User: The target is a bacterial HD phosphohydrolase family protein: MIPSFDDLWALLGARGHERYTGESVTHLEHALQTADLARRGGAGDALVIAALLHDVGHLIHGMAGTLSAEGIDDRHEAIAAGALERLFGAAVSGPVGLHVMAKRRLCADPRYLRALSDDSRRSLVLQGGPLDAAGCEAYDALAHAQDALRLRRWDDAAKRPAREVPPLQSYRAMAEALLR

The starting nanobody, numbered sequentially rather than by an antibody scheme, is: EVQLVESGGGLVQPGGSLRLSCAASGFTFSKYYMSWVRQAPGKGLEWVATITSKSRYIYYVDSVKGRFTISRDNAKKSLYLQMNSLRAEDTAVYYCARDRRGGGLTPDFLKAVHRGQGTLVTVSS

Predicted structure:
């Protein structure tokens, strides 16, 4: 079932208190921190909403716990991108759908690879590992490639316990204005 | 147990002012975002304002911007709503609500929030 906007928004409120994939923050905390970093980074509204909603696929599929430690790639970016394409179109869904491939692109830099969280490193293996030179070239040519890299960096940074950020309600009007 | 006790409601003329208070106990007040919600006669719950745990961010529904001010005193475990330039449409029972960490008020969340019994504000000639 593809959620409506109200269903998606309610899902963040109801299930967003669950712990985020083995990290020290909840799903909602992670979502709000990613959106705040995008806003502070000068992103347009579509990319801010992409940041807010990039991980809703974890909440949609209903699986719990640290799936990467169990050897499962939950394909959360594809689940999220499908729902977001229907609701908002490519400006939101494109960066979200690519943010896992963006991780693989950034892992061509060994410093980035070493800095990944344990969960992100485990899921990287399941997702196909760092891109090689040809893969990086192909990635860089994709629509939304650079936005997804920006999103990935904000995603990586959005794991700070107790960081005070704007609340979910502050994004409601922005998201509604982007609905198809 | 979580307790939220609202006070400061009453009858006021249009254009008047009231200050609502909420005394909180049974939880670590300074770790939670706090909100005011209201329910007009015969209507559903409406979110009014949210303040973050350390007051860094404050947000209001459009109909009250510029007229209402939310604040908190973490040392006193108290939440406040200063209401100025009151209008007839502000007539409602006002509730203090504990917001989830990270913030968020949705229709389903409003049904599930810890809130007090409310304080009635009547704006009438």
């Amino acid at each position: 079932m593809i959620p409506s906007f109200d269903d998606l928004w309610a899902l963040l409120g109801a299930r967003g208190h669950e712990r985020y994939t083995g990290e020290s923050v909840t799903h909602l905390e992670h979502a709000l921190q990613t959106a705040d970093l995008a806003r502070r980074g000068g992103a347009g509204d579509a990319l801010v909403i992409a940041a807010l909603l990039h991980d809703v696929g974890h909440l949609i599929h209903g699986m719990a716990g640290t799936l990467s430690a169990e050897g499962i790639d939950d394909r959360h970016e594809a689940i999220a991108a499908g729902a977001l394409e229907r609701l908002f179109g490519a400006a939101v869904s494109g960066p979200v759908g690519l943010h896992v491939m963006a991780k693989r692109r950034l892992c061509a830099d060994p410093r980035y690879l070493r800095a990944l969280s344990d969960d992100s490193r485990r899921s990287l293996v399941l997702q196909g590992g760092p891109l090689d030179a040809a893969g990086c070239e192909a990635y860089d040519a994709l629509a939304h490639a650079q936005d997804a890299l920006r999103l990935r960096r904000w995603d990586d940074a959005a794991k700070r316990p107790a960081r005070e950020v704007p609340p979910l309600q502050s994004y409601r009007a922005m998201a509604e204005a982007l609905l198809r | 147990e979580v307790q939220l006790v609202e006070s400061g409601g009453g009858l006021v003329q249009p254009g008047g002012s009231l200050r609502l208070s909420c005394a909180a106990s049974g939880f670590t007040f300074s770790k939670y975002y706090m909100s005011w919600v209201r329910q007009a006669p015969g209507k559903g719950l409406e979110w009014v304002a949210t303040i973050t745990s350390k007051s860094r961010y404050i947000y209001y529904v459009d109909s009250v911007k510029g007229r209402f001010t939310i604040s908190r005193d973490n040392a006193k475990k108290s939440l406040y709503l200063q209401m100025n330039s009151l209008r007839a449409e502000d007539t409602a029972v006002y509730y203090c609500a504990r917001d989830r960490r990270g913030g968020g008020l949705t229709p389903d969340f409003l049904k599930a929030v810890h809130r007090g019994q409310g304080t009635l504000v009547t704006v009438s000639s």

Model: All structures and effects on binding here are computed, not measured.

User: Could Y33V, R56W, G104W and T106S together boost the binder's affinity for the target?

Model: No, predicted binding falls sharply, and the starting design remains our reference. There, binder Y33 hydrogen-bonds to the backbone of target V165 and rests on P167, while binder R56 lies against target E164. The variant cannot be placed reliably. Valine cannot make tyrosine's hydrogen bond, which may contribute, but no mutation is isolated.

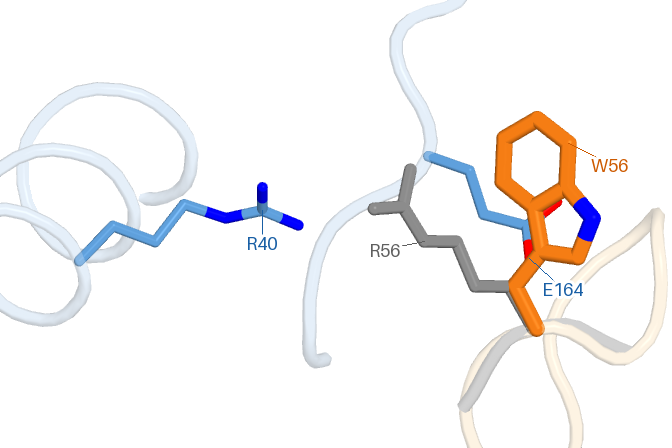
R56W near target R40 and E164, overlaid on the reference pose, with the old side chain gray, the new one orange and target residues blue. Dashes in these pictures mark polar contacts in a single prediction; the text follows the consensus of the predictions, so the two can differ.

User: How's binding affected by T52L, Y59D, T106I and D108M?

Model: Very negatively in the prediction, with no dependable pose. In the reference, binder T52 hydrogen-bonds to target E164, and binder Y59 and T106 touch target S170 and A10, respectively. Leucine lacks threonine's hydroxyl, one possible cause among several.

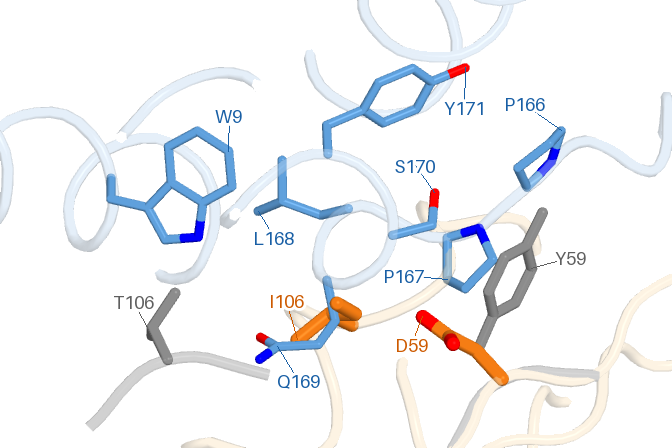
Y59D and T106I overlaid on the reference pose, near target W9, Q169 and S170.

User: I'm deciding whether to order the S53R variant. Does it bind better or worse than the reference?

Model: Far worse, by prediction. Binder S53 in CDR2 hydrogen-bonds to target E164, and with arginine no convincing complex emerges. Despite its complementary charge, arginine may be too large here.

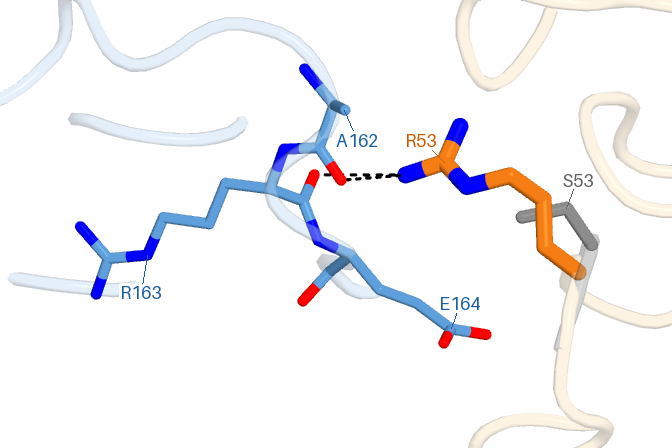
S53R beside target A162, R163 and E164.

User: Could you help me understand the effect of F109T on target recognition?

Model: Predicted recognition improves, making this the new reference. Binder F109 in CDR3 has no consistent target contact, whereas threonine settles against target G13. Glycine leaves the helix surface exposed, which a compact side chain may approach more easily.

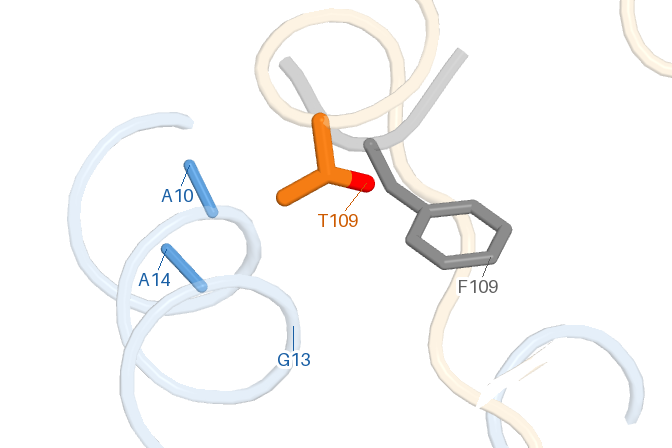
F109T beside target A10, G13 and A14.

User: Could S53H, R101P, G102N and T109I strengthen binding?

Model: No, they are predicted to weaken it greatly. Binder R101 forms a salt bridge with target E29, while proline makes no lasting contact. Binder N102 now touches E29, H53 meets target E164, and I109 still meets target G13. These contacts may not compensate for the lost charge pair, and proline could also distort CDR3.

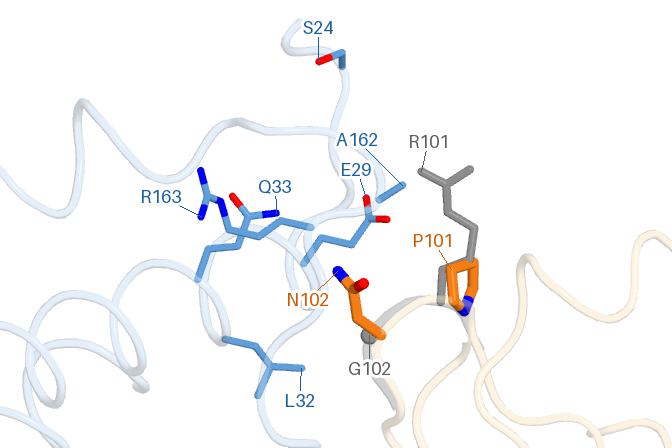
G102N and R101P near target E29, L32 and A162.

User: How's binding affected by T50H, G104H and T109D?

Model: Very negatively, as modelled. Binder H50 gains packing against target P167, and binder G102 gains a backbone hydrogen bond with target L168. However, binder D109 only grazes target G13, where threonine sat closely. A carboxylate may suit that uncharged patch poorly, though either histidine could share responsibility.

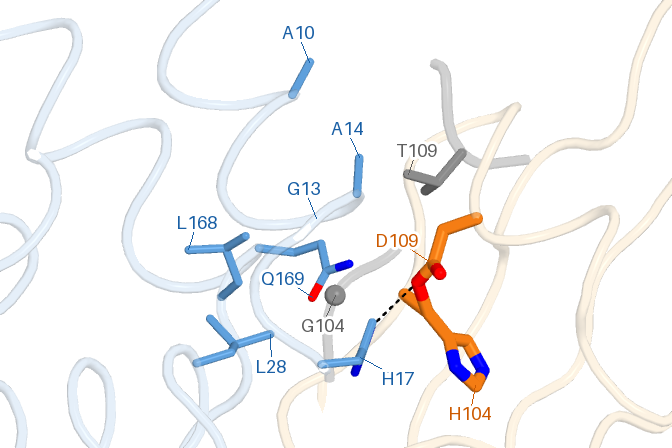
G104H and T109D near target G13, H17 and Q169.

User: I'm considering ordering R100K, R101V, G103L and T106S together. Is that better or worse than the reference?

Model: Worse; predicted binding drops. Binder V101 touches target L28, E29 and L32 but cannot keep the E29 salt bridge. The packing of binder R100 on target H17 and of binder T106 on target W9 also disappears. Those losses seem to outweigh the gains, including a backbone hydrogen bond from binder L103 to target Q169.

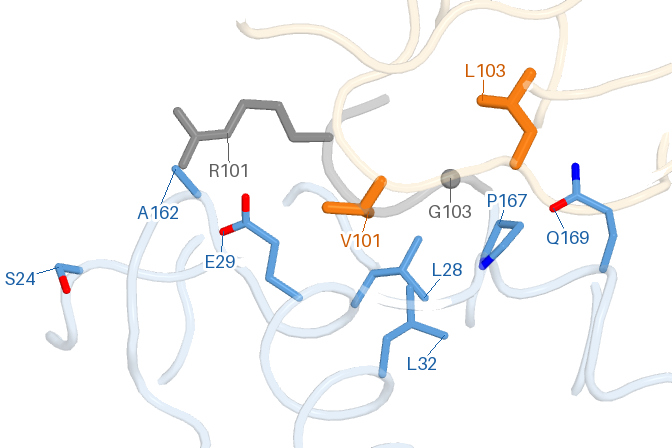
R101V and G103L near target L28, E29, L32 and Q169.

User: I wonder what R100N, G102N, L105V and T109L do to recognition.

Model: Recognition is predicted to suffer. Binder position 100 trades packing on target H17 for a hydrogen bond to the G13 backbone. Binder N102 moves against target E29 as binder R101 loses its packing there, suggesting competition. Binder V105 keeps the backbone bond to target Q169, and binder L109 adds contact with target A14.

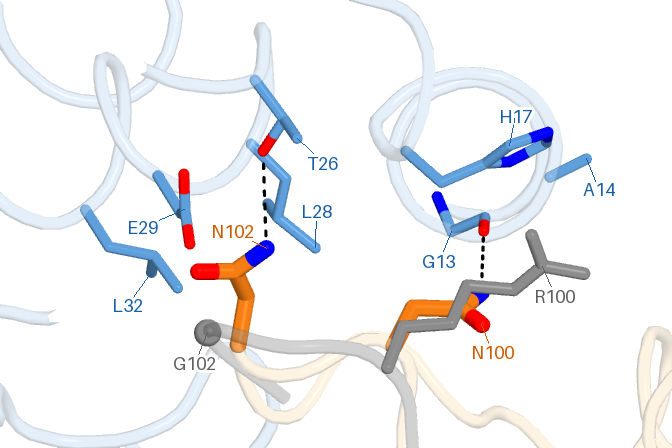
G102N and R100N near target G13, H17 and E29.

User: Could S53R boost affinity with F109T now in place?

Model: No, predicted binding drops substantially. Serine only brushes target E164 in this reference, whereas binder R53 hydrogen-bonds to the backbone of target A162 and, through its own backbone, to E164. These added contacts don't explain the drop.

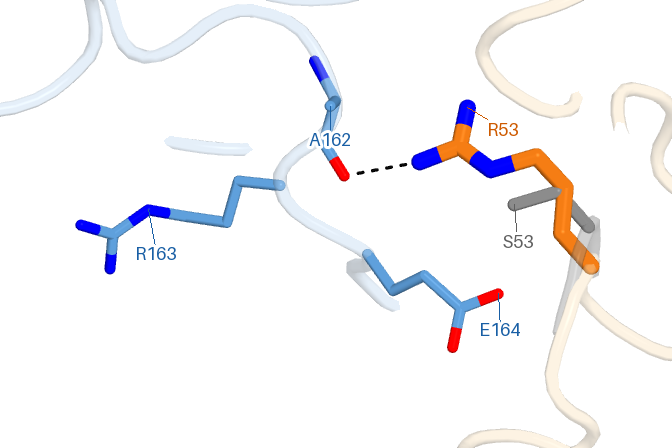
S53R with target A162, R163 and E164.

User: How's binding affected by G104A alone?

Model: Negatively, according to the prediction. Binder G104 skims target L28 and L168, while alanine rests on target G13, and binder G102 gains a backbone bond with L168. The contacts offer no clear reason, though the loop may benefit from glycine's flexibility.

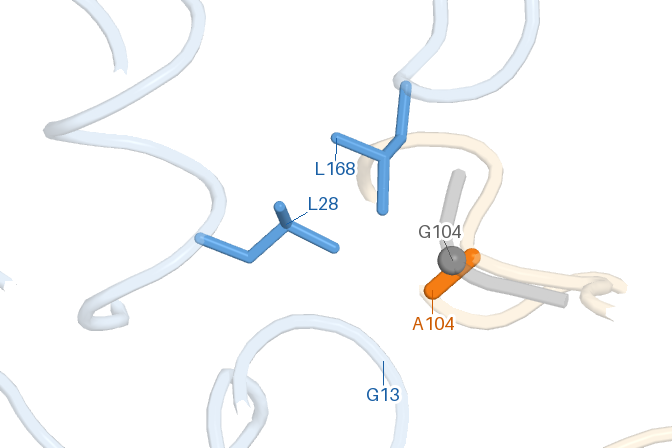
G104A near target G13, L28 and L168.

User: Before I order K54S, Y59T and G104A combined, does that variant bind better or worse than the reference?

Model: Better; predicted binding improves, and all three join F109T in the reference. Binder S54 keeps its backbone hydrogen bond to target E164 and adds one through its hydroxyl, a good partner for a carboxylate. Binder T59 touches target Q169 and S170, as tyrosine did, while binder R56 loses its packing on E164. Since G104A alone is unfavorable, the gain probably comes from one or both CDR2 mutations, or from the combination.

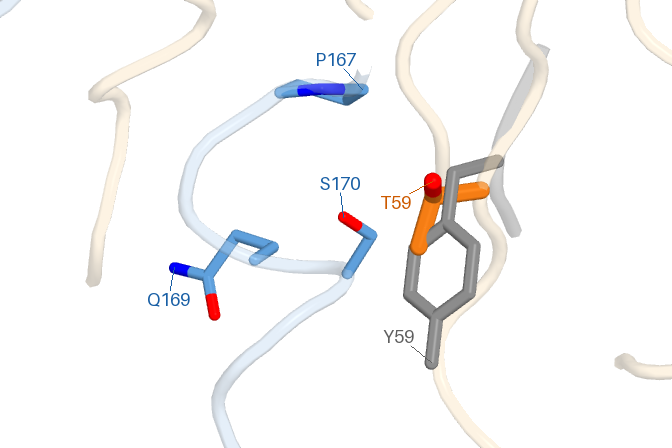
Y59T beside target P167, Q169 and S170.

User: Help me understand how T52K, S53H, S55H and Y57H affect recognition.

Model: Modelled recognition suffers badly, leaving no trustworthy pose. In the reference, binder T52 hydrogen-bonds to target E164, and binder Y57 bonds to target R40 while lying along E164, V165 and P166. Three larger side chains may crowd CDR2 against this target loop.

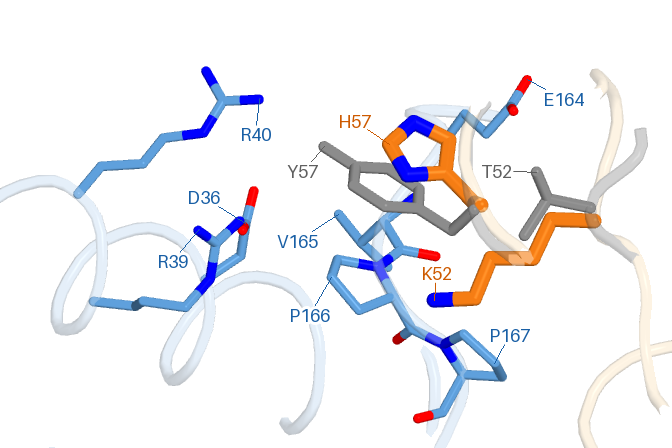
Y57H and T52K overlaid on the reference pose, near target R40, E164 and P166.

User: Could R56E, R101H and G103W increase affinity?

Model: No, expected affinity falls steeply. Binder E56 removes a like-charge pairing with target R40 but creates another with E164. Binder H101 touches target E29 without the salt bridge, and binder W103 hardly engages target L168. Hydrogen bonds from binder R100 to target H17 and binder L105 to target Q169 also vanish, so both charge and loop shape may matter.

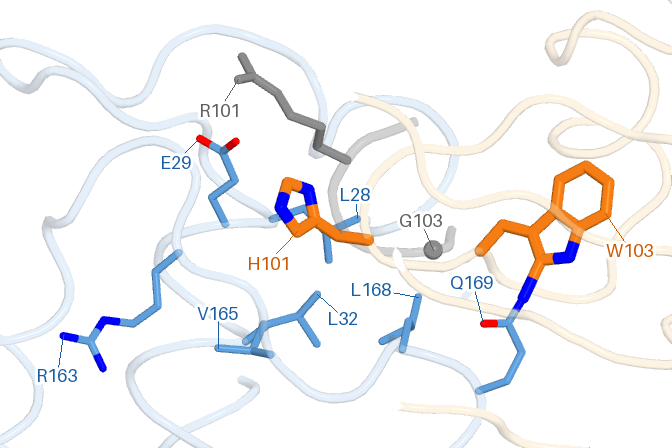
R101H and G103W near target E29, L32 and L168.

User: How's binding affected by T52S, L105I, P107D and D108E?

Model: Positively, in the prediction, and all four enter the reference. Binder E108 keeps the contact with target A10 and adds a salt bridge to R172, plausibly through its longer reach, despite nearby target D6. Binder S52 preserves the hydrogen bond to target E164. At target Q169, binder I105 loses the backbone bond, D107 makes only glancing contact, and T106 gains packing. Binder R100 also loses its hydrogen bond to target H17. The salt bridge is an appealing explanation, but no variant isolates it.

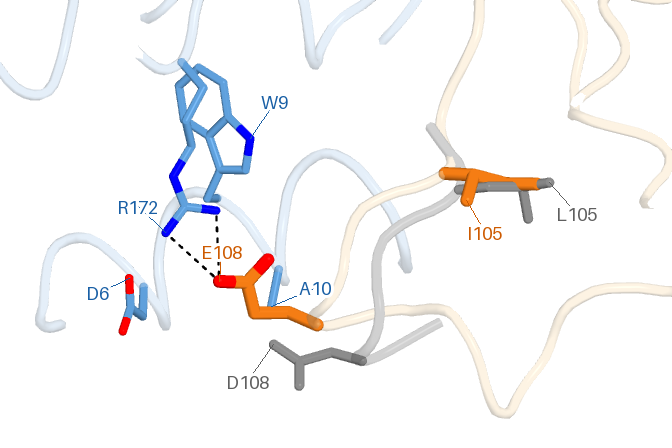
D108E and L105I with target D6, W9, A10 and R172.

User: I'm weighing an order for Y57H, T106A and E108K. Is that better or worse than the reference?

Model: Worse; computed binding drops. Binder H57 still lies along target E164 to P166 but loses the hydrogen bond to R40. Binder A106 gives up most of threonine's packing on target W9, L168 and Q169. Binder K108 pairs with target D7 instead of R172, which apparently fails to compensate.

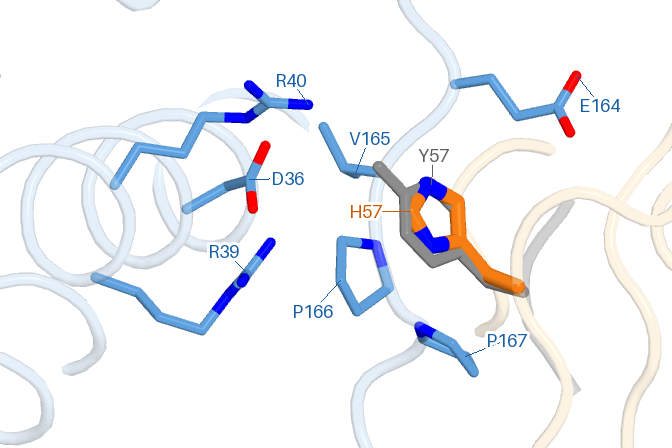
Y57H near target R40, E164, V165 and P166.

User: I wonder how Y33K changes recognition of the target.

Model: Predicted recognition suffers severely, and no reliable pose remains. Binder Y33 in CDR1 lies against target E164 and P167 and hydrogen-bonds to the V165 backbone. Flexible lysine probably cannot replace a flat ring that both packs on proline and positions a hydroxyl.

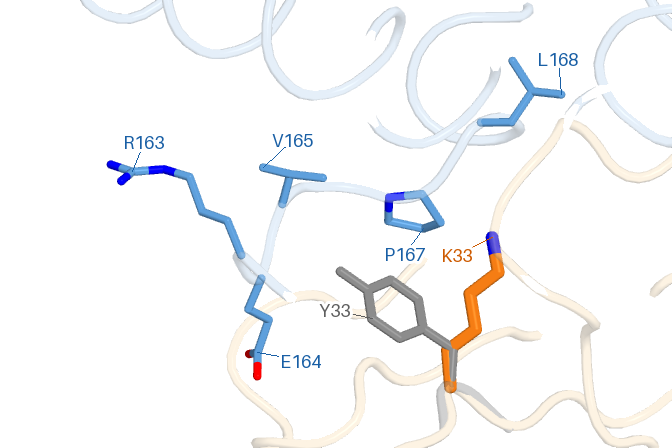
Y33K overlaid on the reference pose, beside target E164, V165 and P167.

User: Could T50R, S54R, E108A and T109L tighten binding?

Model: No, they are expected to weaken it greatly, and the variant's placement is uncertain. The mutations remove binder S54's hydroxyl bond to target E164 and binder E108's salt bridge with target R172. They also enlarge binder T50, beside target P167, and binder T109, beside target G13. Lost bonds and crowding are both plausible causes.

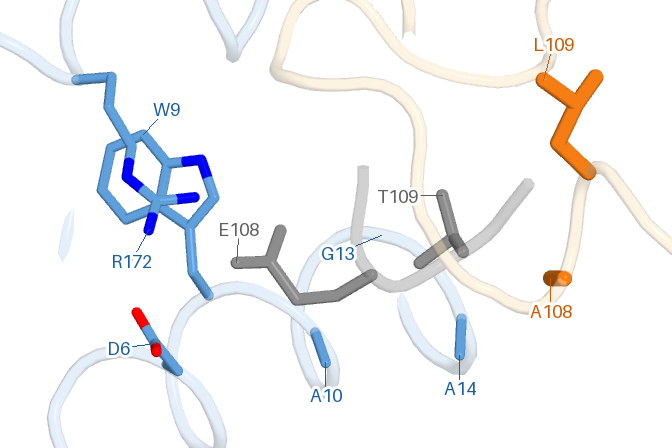
T109L and E108A overlaid on the reference pose, near target A10, G13 and R172.

User: Which design is best overall?

Model: The one carrying T52S, K54S, Y59T, G104A, L105I, P107D, D108E and F109T. It is predicted to bind far better than the start, with a confidently modelled interface: EVQLVESGGGLVQPGGSLRLSCAASGFTFSKYYMSWVRQAPGKGLEWVATISSSSRYITYVDSVKGRFTISRDNAKKSLYLQMNSLRAEDTAVYYCARDRRGGAITDETLKAVHRGQGTLVTVSS

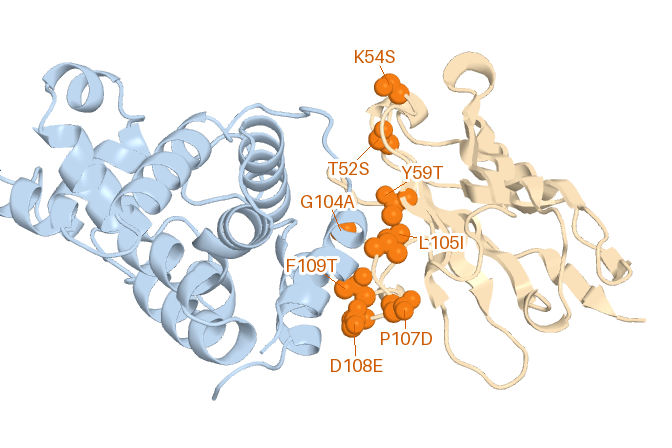
The final complex, with the target pale blue, the binder pale orange and side chains that differ from the start as orange spheres.

User: What does this target want from a binder?

Model: Along the target loop from E164 to P167, the predictions favor binder tyrosines at 33 and 57, which combine packing with hydrogen bonds, and small hydroxyl residues at 52 and 54 to engage E164. Against the target's helices, they favor arginine at binder 101 near target E29, threonine at 106 against target W9, glutamate at 108 facing target R172, and threonine at 109 over target G13.

They disfavor replacing binder Y33, crowding CDR2 with large basic residues, and putting bulky side chains at binder positions 102 to 104. Single mutations support the preferences at 33, 53 and 109, while most others are inferred from combinations. Extra contacts or a complementary charge alone do not ensure better predicted binding.